# Editing a minibinder against a secreted Actinokineospora protein

The target is a secreted protein from Actinokineospora, or possibly one domain of it.

Target: MAPASATTLVIPCTPDPANNRWSCTNRPNTEIIDDHVTVGHLQRSRNYFFCRQDGDGPLGTHWIYTRADNGNYGFARGNDVFETDGLPDC

Starting binder: NGPFESEEDRLSDVAVVQMYLNEGVDVSSNPELASLVAGFRAGPEAFTEKDFDRLFDLLQAAAQ

In silico complex, binder last:
Amino acid sequence: MAPASATTLVIPCTPDPANNRWSCTNRPNTEIIDDHVTVGHLQRSRNYFFCRQDGDGPLGTHWIYTRADNGNYGFARGNDVFETDGLPDC
Amino acid sequence: NGPFESEEDRLSDVAVVQMYLNEGVDVSSNPELASLVAGFRAGPEAFTEKDFDRLFDLLQAAAQ
């Protein structure tokens, strides 16, 4: 039993091309924001996401477009959604 | 808004629990949390969606 980093649990986004969306891992209760206002949450840690938008702030923040549990559309913070490099630009 | 009970959902739940535990959340002051974490470390294969929901609620509260 040899390899040094064998147990990192990384779960990539999985494409759902029929619906133009990706299932990705997110932090539970991820806040969903539209125009600086919380519009909903994602309770579970796996959800569908549509596209990624890089921010223009000094910290390089990015945002992931999705639909909250309550049906409202908005953005999750990039740090709350993992492995999103493969998502299309919004 | 996502699927539940799939293998990907389960692996996502496991990964998030591991991240909380790696951050050093103190589980010792809440017996229910300690019991769920012990079960998780012994093998999460028997955990249901409700078990993970409860575990996340307790982990988030303990991380405060």
């Amino acid at each position: 039993m040899a390899p040094a980093s064998a147990t990192t649990l990384v779960i990539p986004c999985t494409p759902d091309p029929a619906n133009n969306r990706w299932s990705c891992t997110n932090r539970p209760n991820t806040e969903i924001i539209d125009d600086h206002v919380t519009v909903g949450h994602l309770q579970r840690s796996r959800n569908y996401f549509f596209c990624r938008q890089d921010g223009d702030g000094p910290l390089g923040t990015h945002w992931i477009y999705t639909r909250a549990d309550n049906g409202n559309y908005g953005f999750a913070r990039g740090n709350d959604v993992f492995e999103t490099d493969g998502l299309p630009d919004c | 808004n996502g699927p539940f009970e799939s293998e990907e959902d389960r692996l996502s739940d496991v990964a998030v629990v591991q991240m909380y535990l790696n951050e050093g959340v103190d589980v010792s002051s809440n017996p229910e949390l300690a019991s769920l974490v012990a079960g998780f470390r012994a093998g999460p294969e028997a955990f249901t969606e409700k078990d993970f929901d409860r575990l996340f609620d307790l982990l988030q509260a303990a991380a405060q």

All structures and binding changes here are computed predictions, not laboratory measurements.

## The helices and the N-terminus

The first round changes the binder's aspartates 9 and 53 to proline. This form is predicted to perform worse than the parent, here the starting design. Asp9 only grazes the target, while Asp53 forms a salt bridge with target Arg44. The variant has no reliable pose, but both prolines fall in helices, which they probably distort.

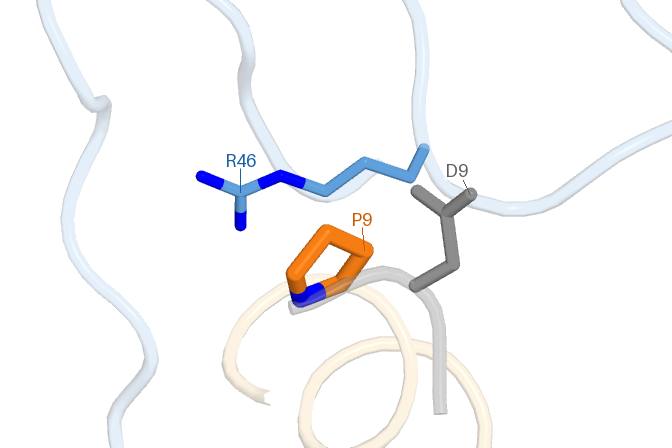
Aspartate 9 to proline, overlaid on the parent's pose near target Arg46, with the old side chain gray, the new orange and the target blue. Each close-up shows one of several predicted models, with close polar atoms joined by dashes; the description keeps to bonds found in a majority of the models.

With alanine 15 to arginine, proline 31 to alanine and phenylalanine 52 to glutamate, the modelled grip is worse. Ala15 brushes target Leu9, Phe52 brushes target Arg44, and Pro31 has no steady contact. With no dependable pose, the contacts offer no explanation.

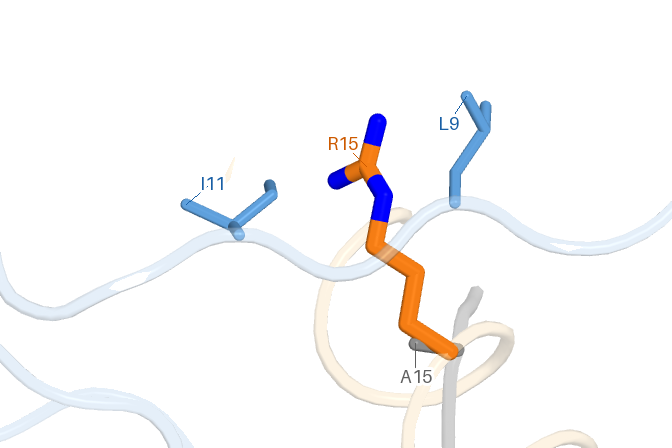
Alanine 15 to arginine, with target Leu9 and Ile11.

Asparagine 1 to alanine with methionine 19 to lysine is a predicted regression. The parent's Asn1 hydrogen-bonds to target Asn47, Tyr48, Thr66, Arg67 and Asp69, and Met19 rests on target Arg27 and Phe82. The new pose is uncertain; lost side-chain bonds or a positive charge beside that arginine could be responsible.

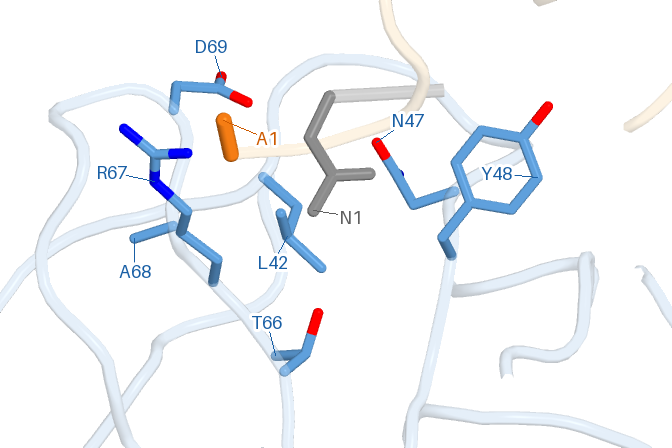
Asparagine 1 to alanine, with target Asn47, Tyr48, Thr66, Arg67 and Asp69.

Next come aspartate 13 to alanine, alanine 42 to glutamate and aspartate 53 to glycine. The prediction is reduced binding, without a settled pose. Ala42 has no steady contact, but both aspartates pair with target Arg44, and Asp13 also hydrogen-bonds to target Ser45, so the set strips away complementary charge.

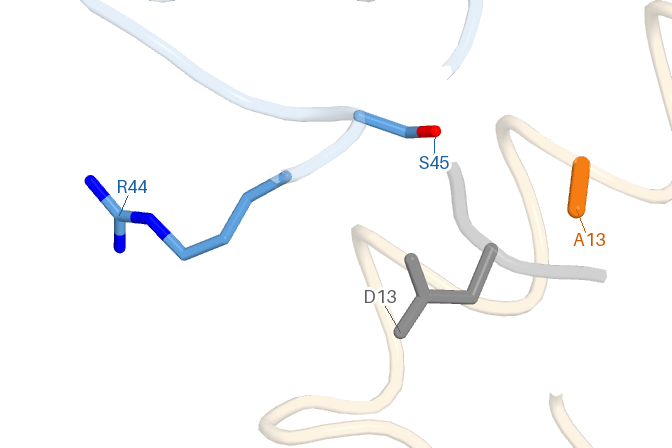
Aspartate 13 to alanine, with target Arg44 and Ser45.

Under phenylalanine 52 to glutamate alone, predicted binding is worse, and the pose is unreliable. Since the ring hardly reaches target Arg44, I suspect it supports the binder's own fold. This edit could account for the second round's loss.

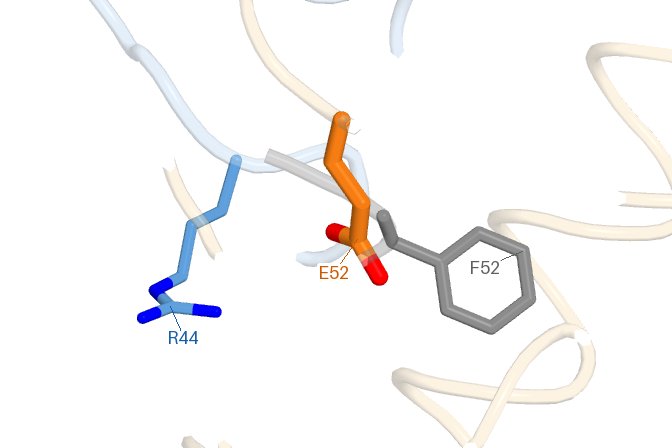
Phenylalanine 52 to glutamate, with target Arg44.

## Around target Arg44, Ser45 and Arg46

With proline 3 to valine, serine 12 to alanine and aspartate 13 to alanine, computed binding deteriorates. Pro3 has no steady contact, but Ser12 hydrogen-bonds to target Thr25 and Arg46. The variant cannot be placed confidently, and it lacks the polar groups of both Ser12 and Asp13.

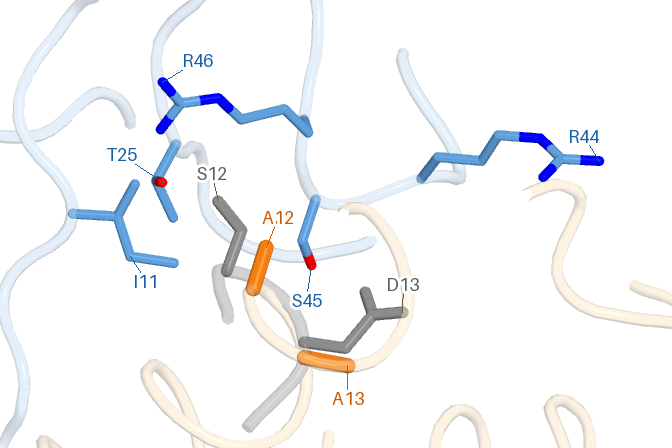
Serine 12 and aspartate 13 to alanine, with target Thr25, Arg44, Ser45 and Arg46.

The form with glycine 2 and glutamine 60 both changed to asparagine is predicted to perform on a par with the parent. Gly2 bonds through its backbone to target Asn47, and Gln60 bonds to target Pro28 and Asn29. The variant's pose is doubtful, so this is weak evidence of tolerance, and the parent stays.

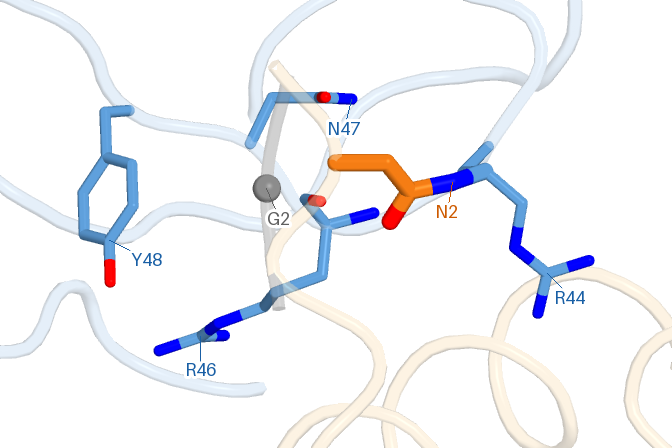
Glycine 2 to asparagine, with target Arg46, Asn47 and Tyr48.

With glutamate 8 to asparagine, serine 12 to arginine and aspartate 53 to arginine, the expected grip is worse. Glu8 hydrogen-bonds to target Thr14 and pairs with target Arg46. No trustworthy pose emerges, but the new arginines would face target Arg46 and Arg44, inviting repulsion.

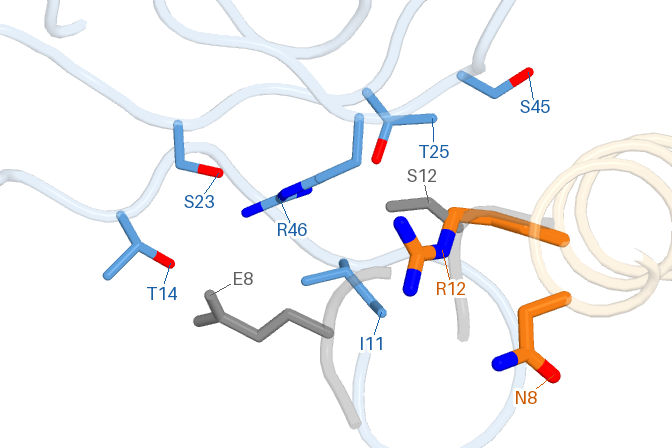
Serine 12 to arginine and glutamate 8 to asparagine, with target Thr14, Thr25 and Arg46.

Glutamate 8 to glutamine, serine 12 to tyrosine and aspartate 13 to glutamate together give a predicted step backward, again with an unresolved pose. Tyrosine may not fit where serine nestles against target Thr25 and Arg46, though the other edits also alter contacting residues.

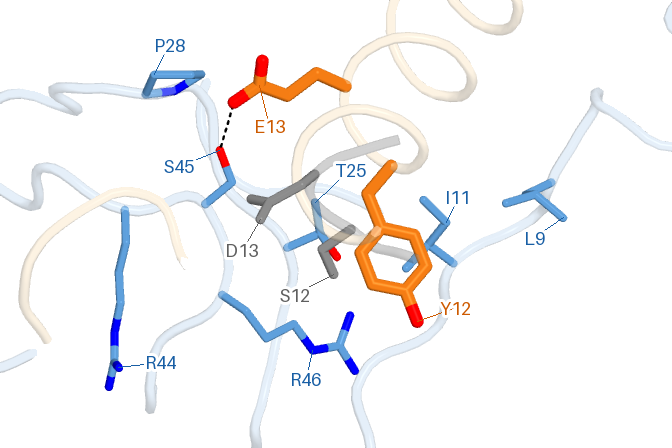
Serine 12 to tyrosine and aspartate 13 to glutamate, with target Thr25, Arg44, Ser45 and Arg46.

For proline 3 to valine with serine 12 to alanine, the prediction is essentially no effect, and neither is kept. Val3 makes no steady contact, and Ala12 loses the hydrogen bonds but still sits against target Thr25 and Arg46. The sixth round differs only in also removing Asp13, which points to that aspartate as important.

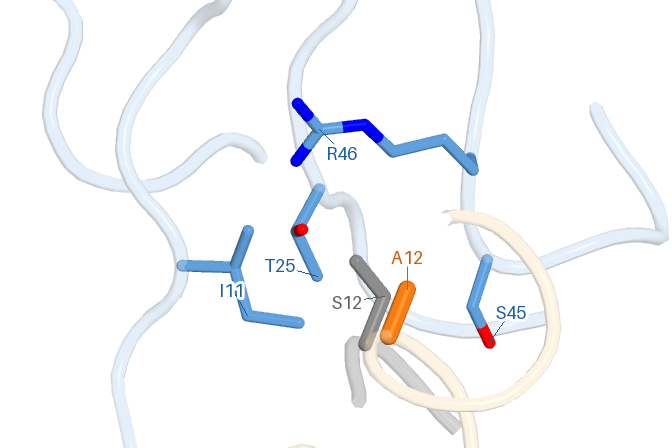
Serine 12 to alanine, with target Thr25, Ser45 and Arg46.

Under glutamate 49 to serine, modelled binding is unaffected, and the parent stands. The packing and salt bridge with target Arg44 disappear, perhaps harmlessly because the binder's Asp13 and Asp53 remain nearby.

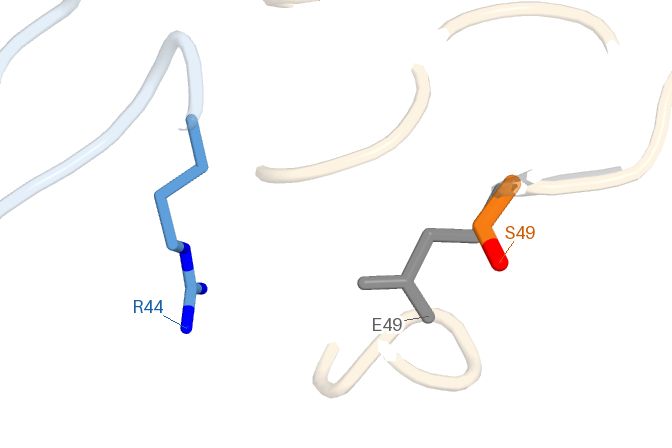
Glutamate 49 to serine, with target Arg44.

With phenylalanine 4 to valine and phenylalanine 52 to tyrosine, predicted binding improves, and this becomes the parent. Phe4, in the N-terminal loop, lay against target Arg44; neither new residue touches the target steadily, so the contacts do not explain the gain. Unlike glutamate, tyrosine keeps an aromatic ring at 52.

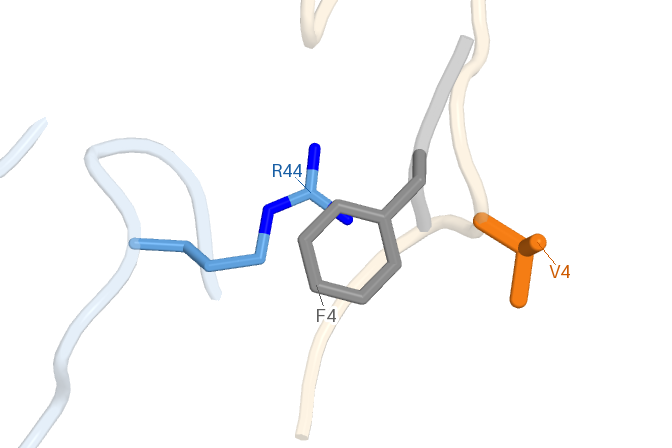
Phenylalanine 4 to valine, with target Arg44.

The glutamate 8 to leucine form is predicted to perform far better than the parent and replaces it. Glu8 gives up hydrogen bonds to target Thr14 and Ser23 and its salt bridge with target Arg46, while Leu8 simply packs against that arginine. Leucine probably covers the arginine's aliphatic stem without the cost of desolvating a charge. Elsewhere, the binder's Asp13 and Asp53 regain salt bridges with target Arg44, and Asn1 loses some contacts.

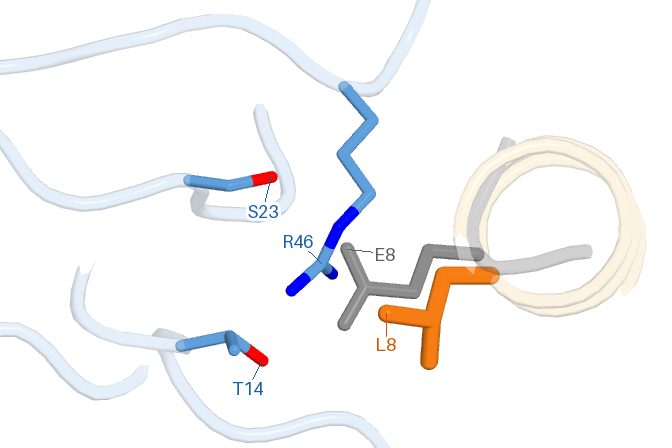
Glutamate 8 to leucine, with target Thr14, Ser23 and Arg46.

## The first helix against target Ile11, Pro28 and Phe82

With serine 12 to alanine and alanine 15 to arginine, the modelled grip is far worse. Ala12 loses its hydrogen bonds to target Thr25 and Arg46. Arg15 keeps alanine's contact with target Ile11, adds Leu9 and Phe82, and pairs with Glu83, so extra contacts are no guarantee. Ser12's hydroxyl may matter more in this parent, but the edits cannot be separated.

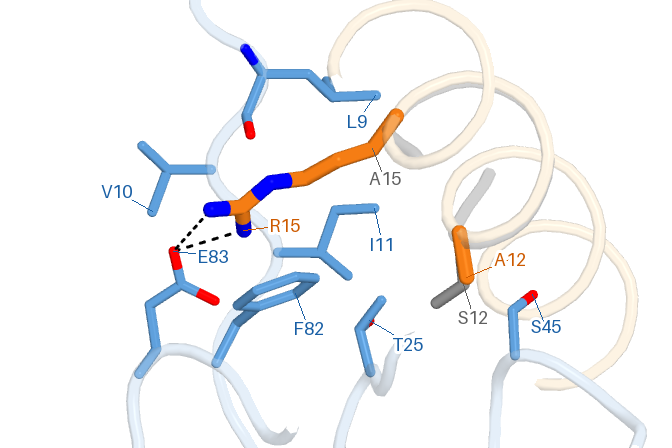
Serine 12 to alanine and alanine 15 to arginine, with target Ile11, Thr25, Phe82 and Glu83.

Valine 16 to leucine is a large predicted regression, leaving no credible pose. Val16 fits against target Pro28, and the longer leucine probably crowds that site.

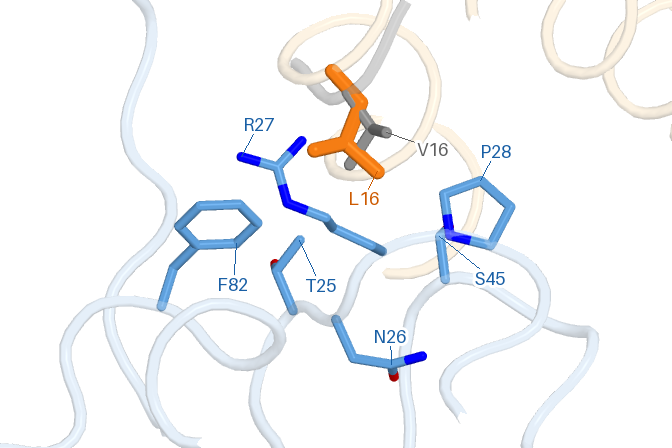
Valine 16 to leucine, with target Arg27, Pro28 and Ser45.

Next are arginine 10 to leucine, alanine 15 to arginine and aspartate 53 to leucine. The prediction is greatly enhanced binding, and all are carried forward. Position 10 has no steady contact before or after. Arg15 lies on target Ile11 and Phe82 and pairs with Glu83, this time with the binder's Ser12 intact. Leu53 trades a salt bridge for packing on target Gln43 and Arg44, much like Leu8. The pose also shifts, Asn1 gains contacts and Asp13 loses its salt bridge, so no single edit earns the credit.

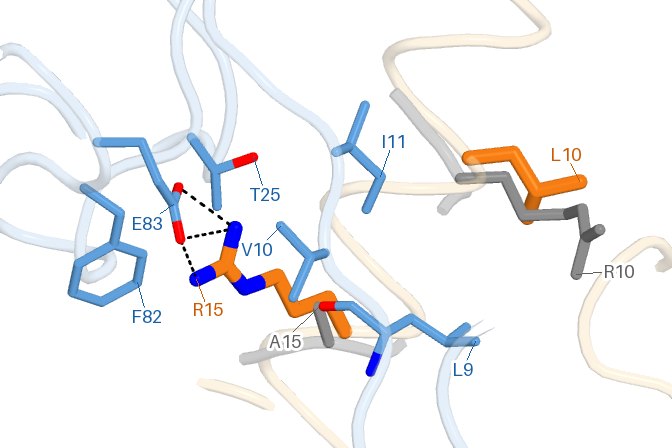
Alanine 15 to arginine and arginine 10 to leucine, with target Ile11, Phe82 and Glu83.

Under leucine 11 to glutamine and arginine 15 to lysine, computed binding is far worse. Gln11 still touches target Ile11, but brings a polar amide to a nonpolar surface. Lys15 packs broadly and bonds to the backbone of target Leu9, yet misses target Glu83. Either edit could be costly.

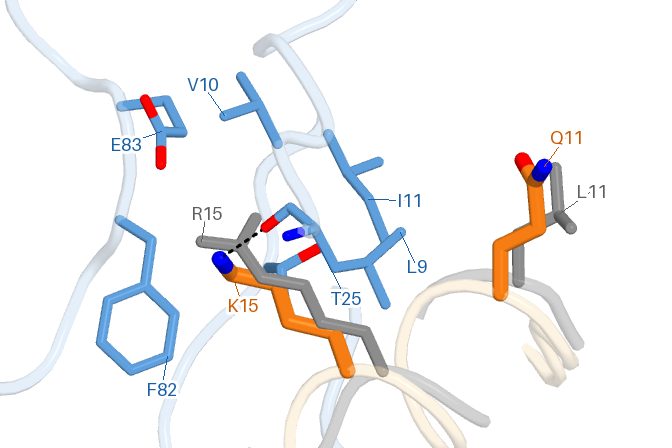
Arginine 15 to lysine and leucine 11 to glutamine, with target Leu9, Ile11, Phe82 and Glu83.

With proline 3 to lysine and arginine 15 to asparagine, predicted binding deteriorates sharply. Pro3 packs on target Arg44 in this parent, and Lys3 does not. Asn15 touches only target Leu9, giving up Ile11, Phe82 and Glu83, and the binder's Asn1 loses hydrogen bonds. Both replacements of Arg15 lose the Glu83 salt bridge, which suggests it matters, though neither is tested alone.

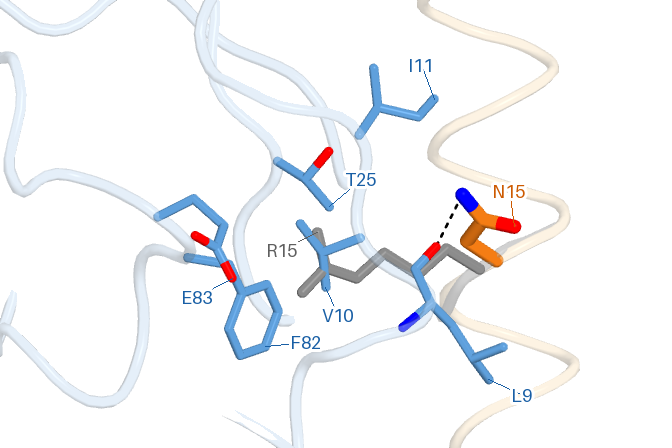
Arginine 15 to asparagine, with target Leu9, Ile11, Phe82 and Glu83.

## The whole interface

The best design comes from the sixteenth round and differs from the start at Val4, Leu8, Leu10, Arg15, Tyr52 and Leu53. It has a confidently modelled interface and is predicted to bind far better than the start.

Final binder: NGPVESELDLLSDVRVVQMYLNEGVDVSSNPELASLVAGFRAGPEAFTEKDYLRLFDLLQAAAQ

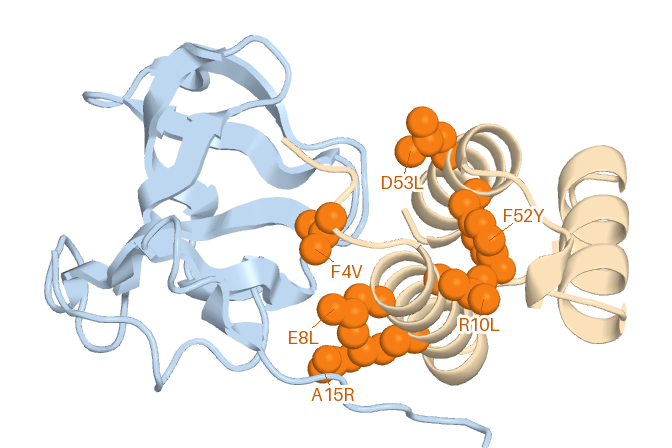
The final complex, target pale blue and binder pale orange, with side chains that differ from the start as orange spheres.

The predictions favor a binder whose first helix carries much of the interface: leucine at 8 against target Thr14 and Arg46, a nonpolar residue at 11 on target Ile11, a small serine at 12 by target Thr25, aspartate at 13 bonding to target Ser45, and a compact valine at 16 on target Pro28. Arginine at 15, reaching target Phe82 and Glu83, looks favorable in the final context. Around this helix, the binder's Asn1 and Val4 meet the target strand bearing Asn47 and Tyr48, while Leu53, Phe56 and Gln60 cover target Arg44, Pro28 and Asn29. Position 52 appears to need an aromatic ring.

The models disfavor leucine at 16 and glutamate at 52 and, on the weaker evidence of combined edits, prolines within helices, bulk at 12 and positive charges facing the target's arginines. Those arginines do not always need an acidic partner: at target Arg46, nonpolar packing is predicted to serve better than a salt bridge.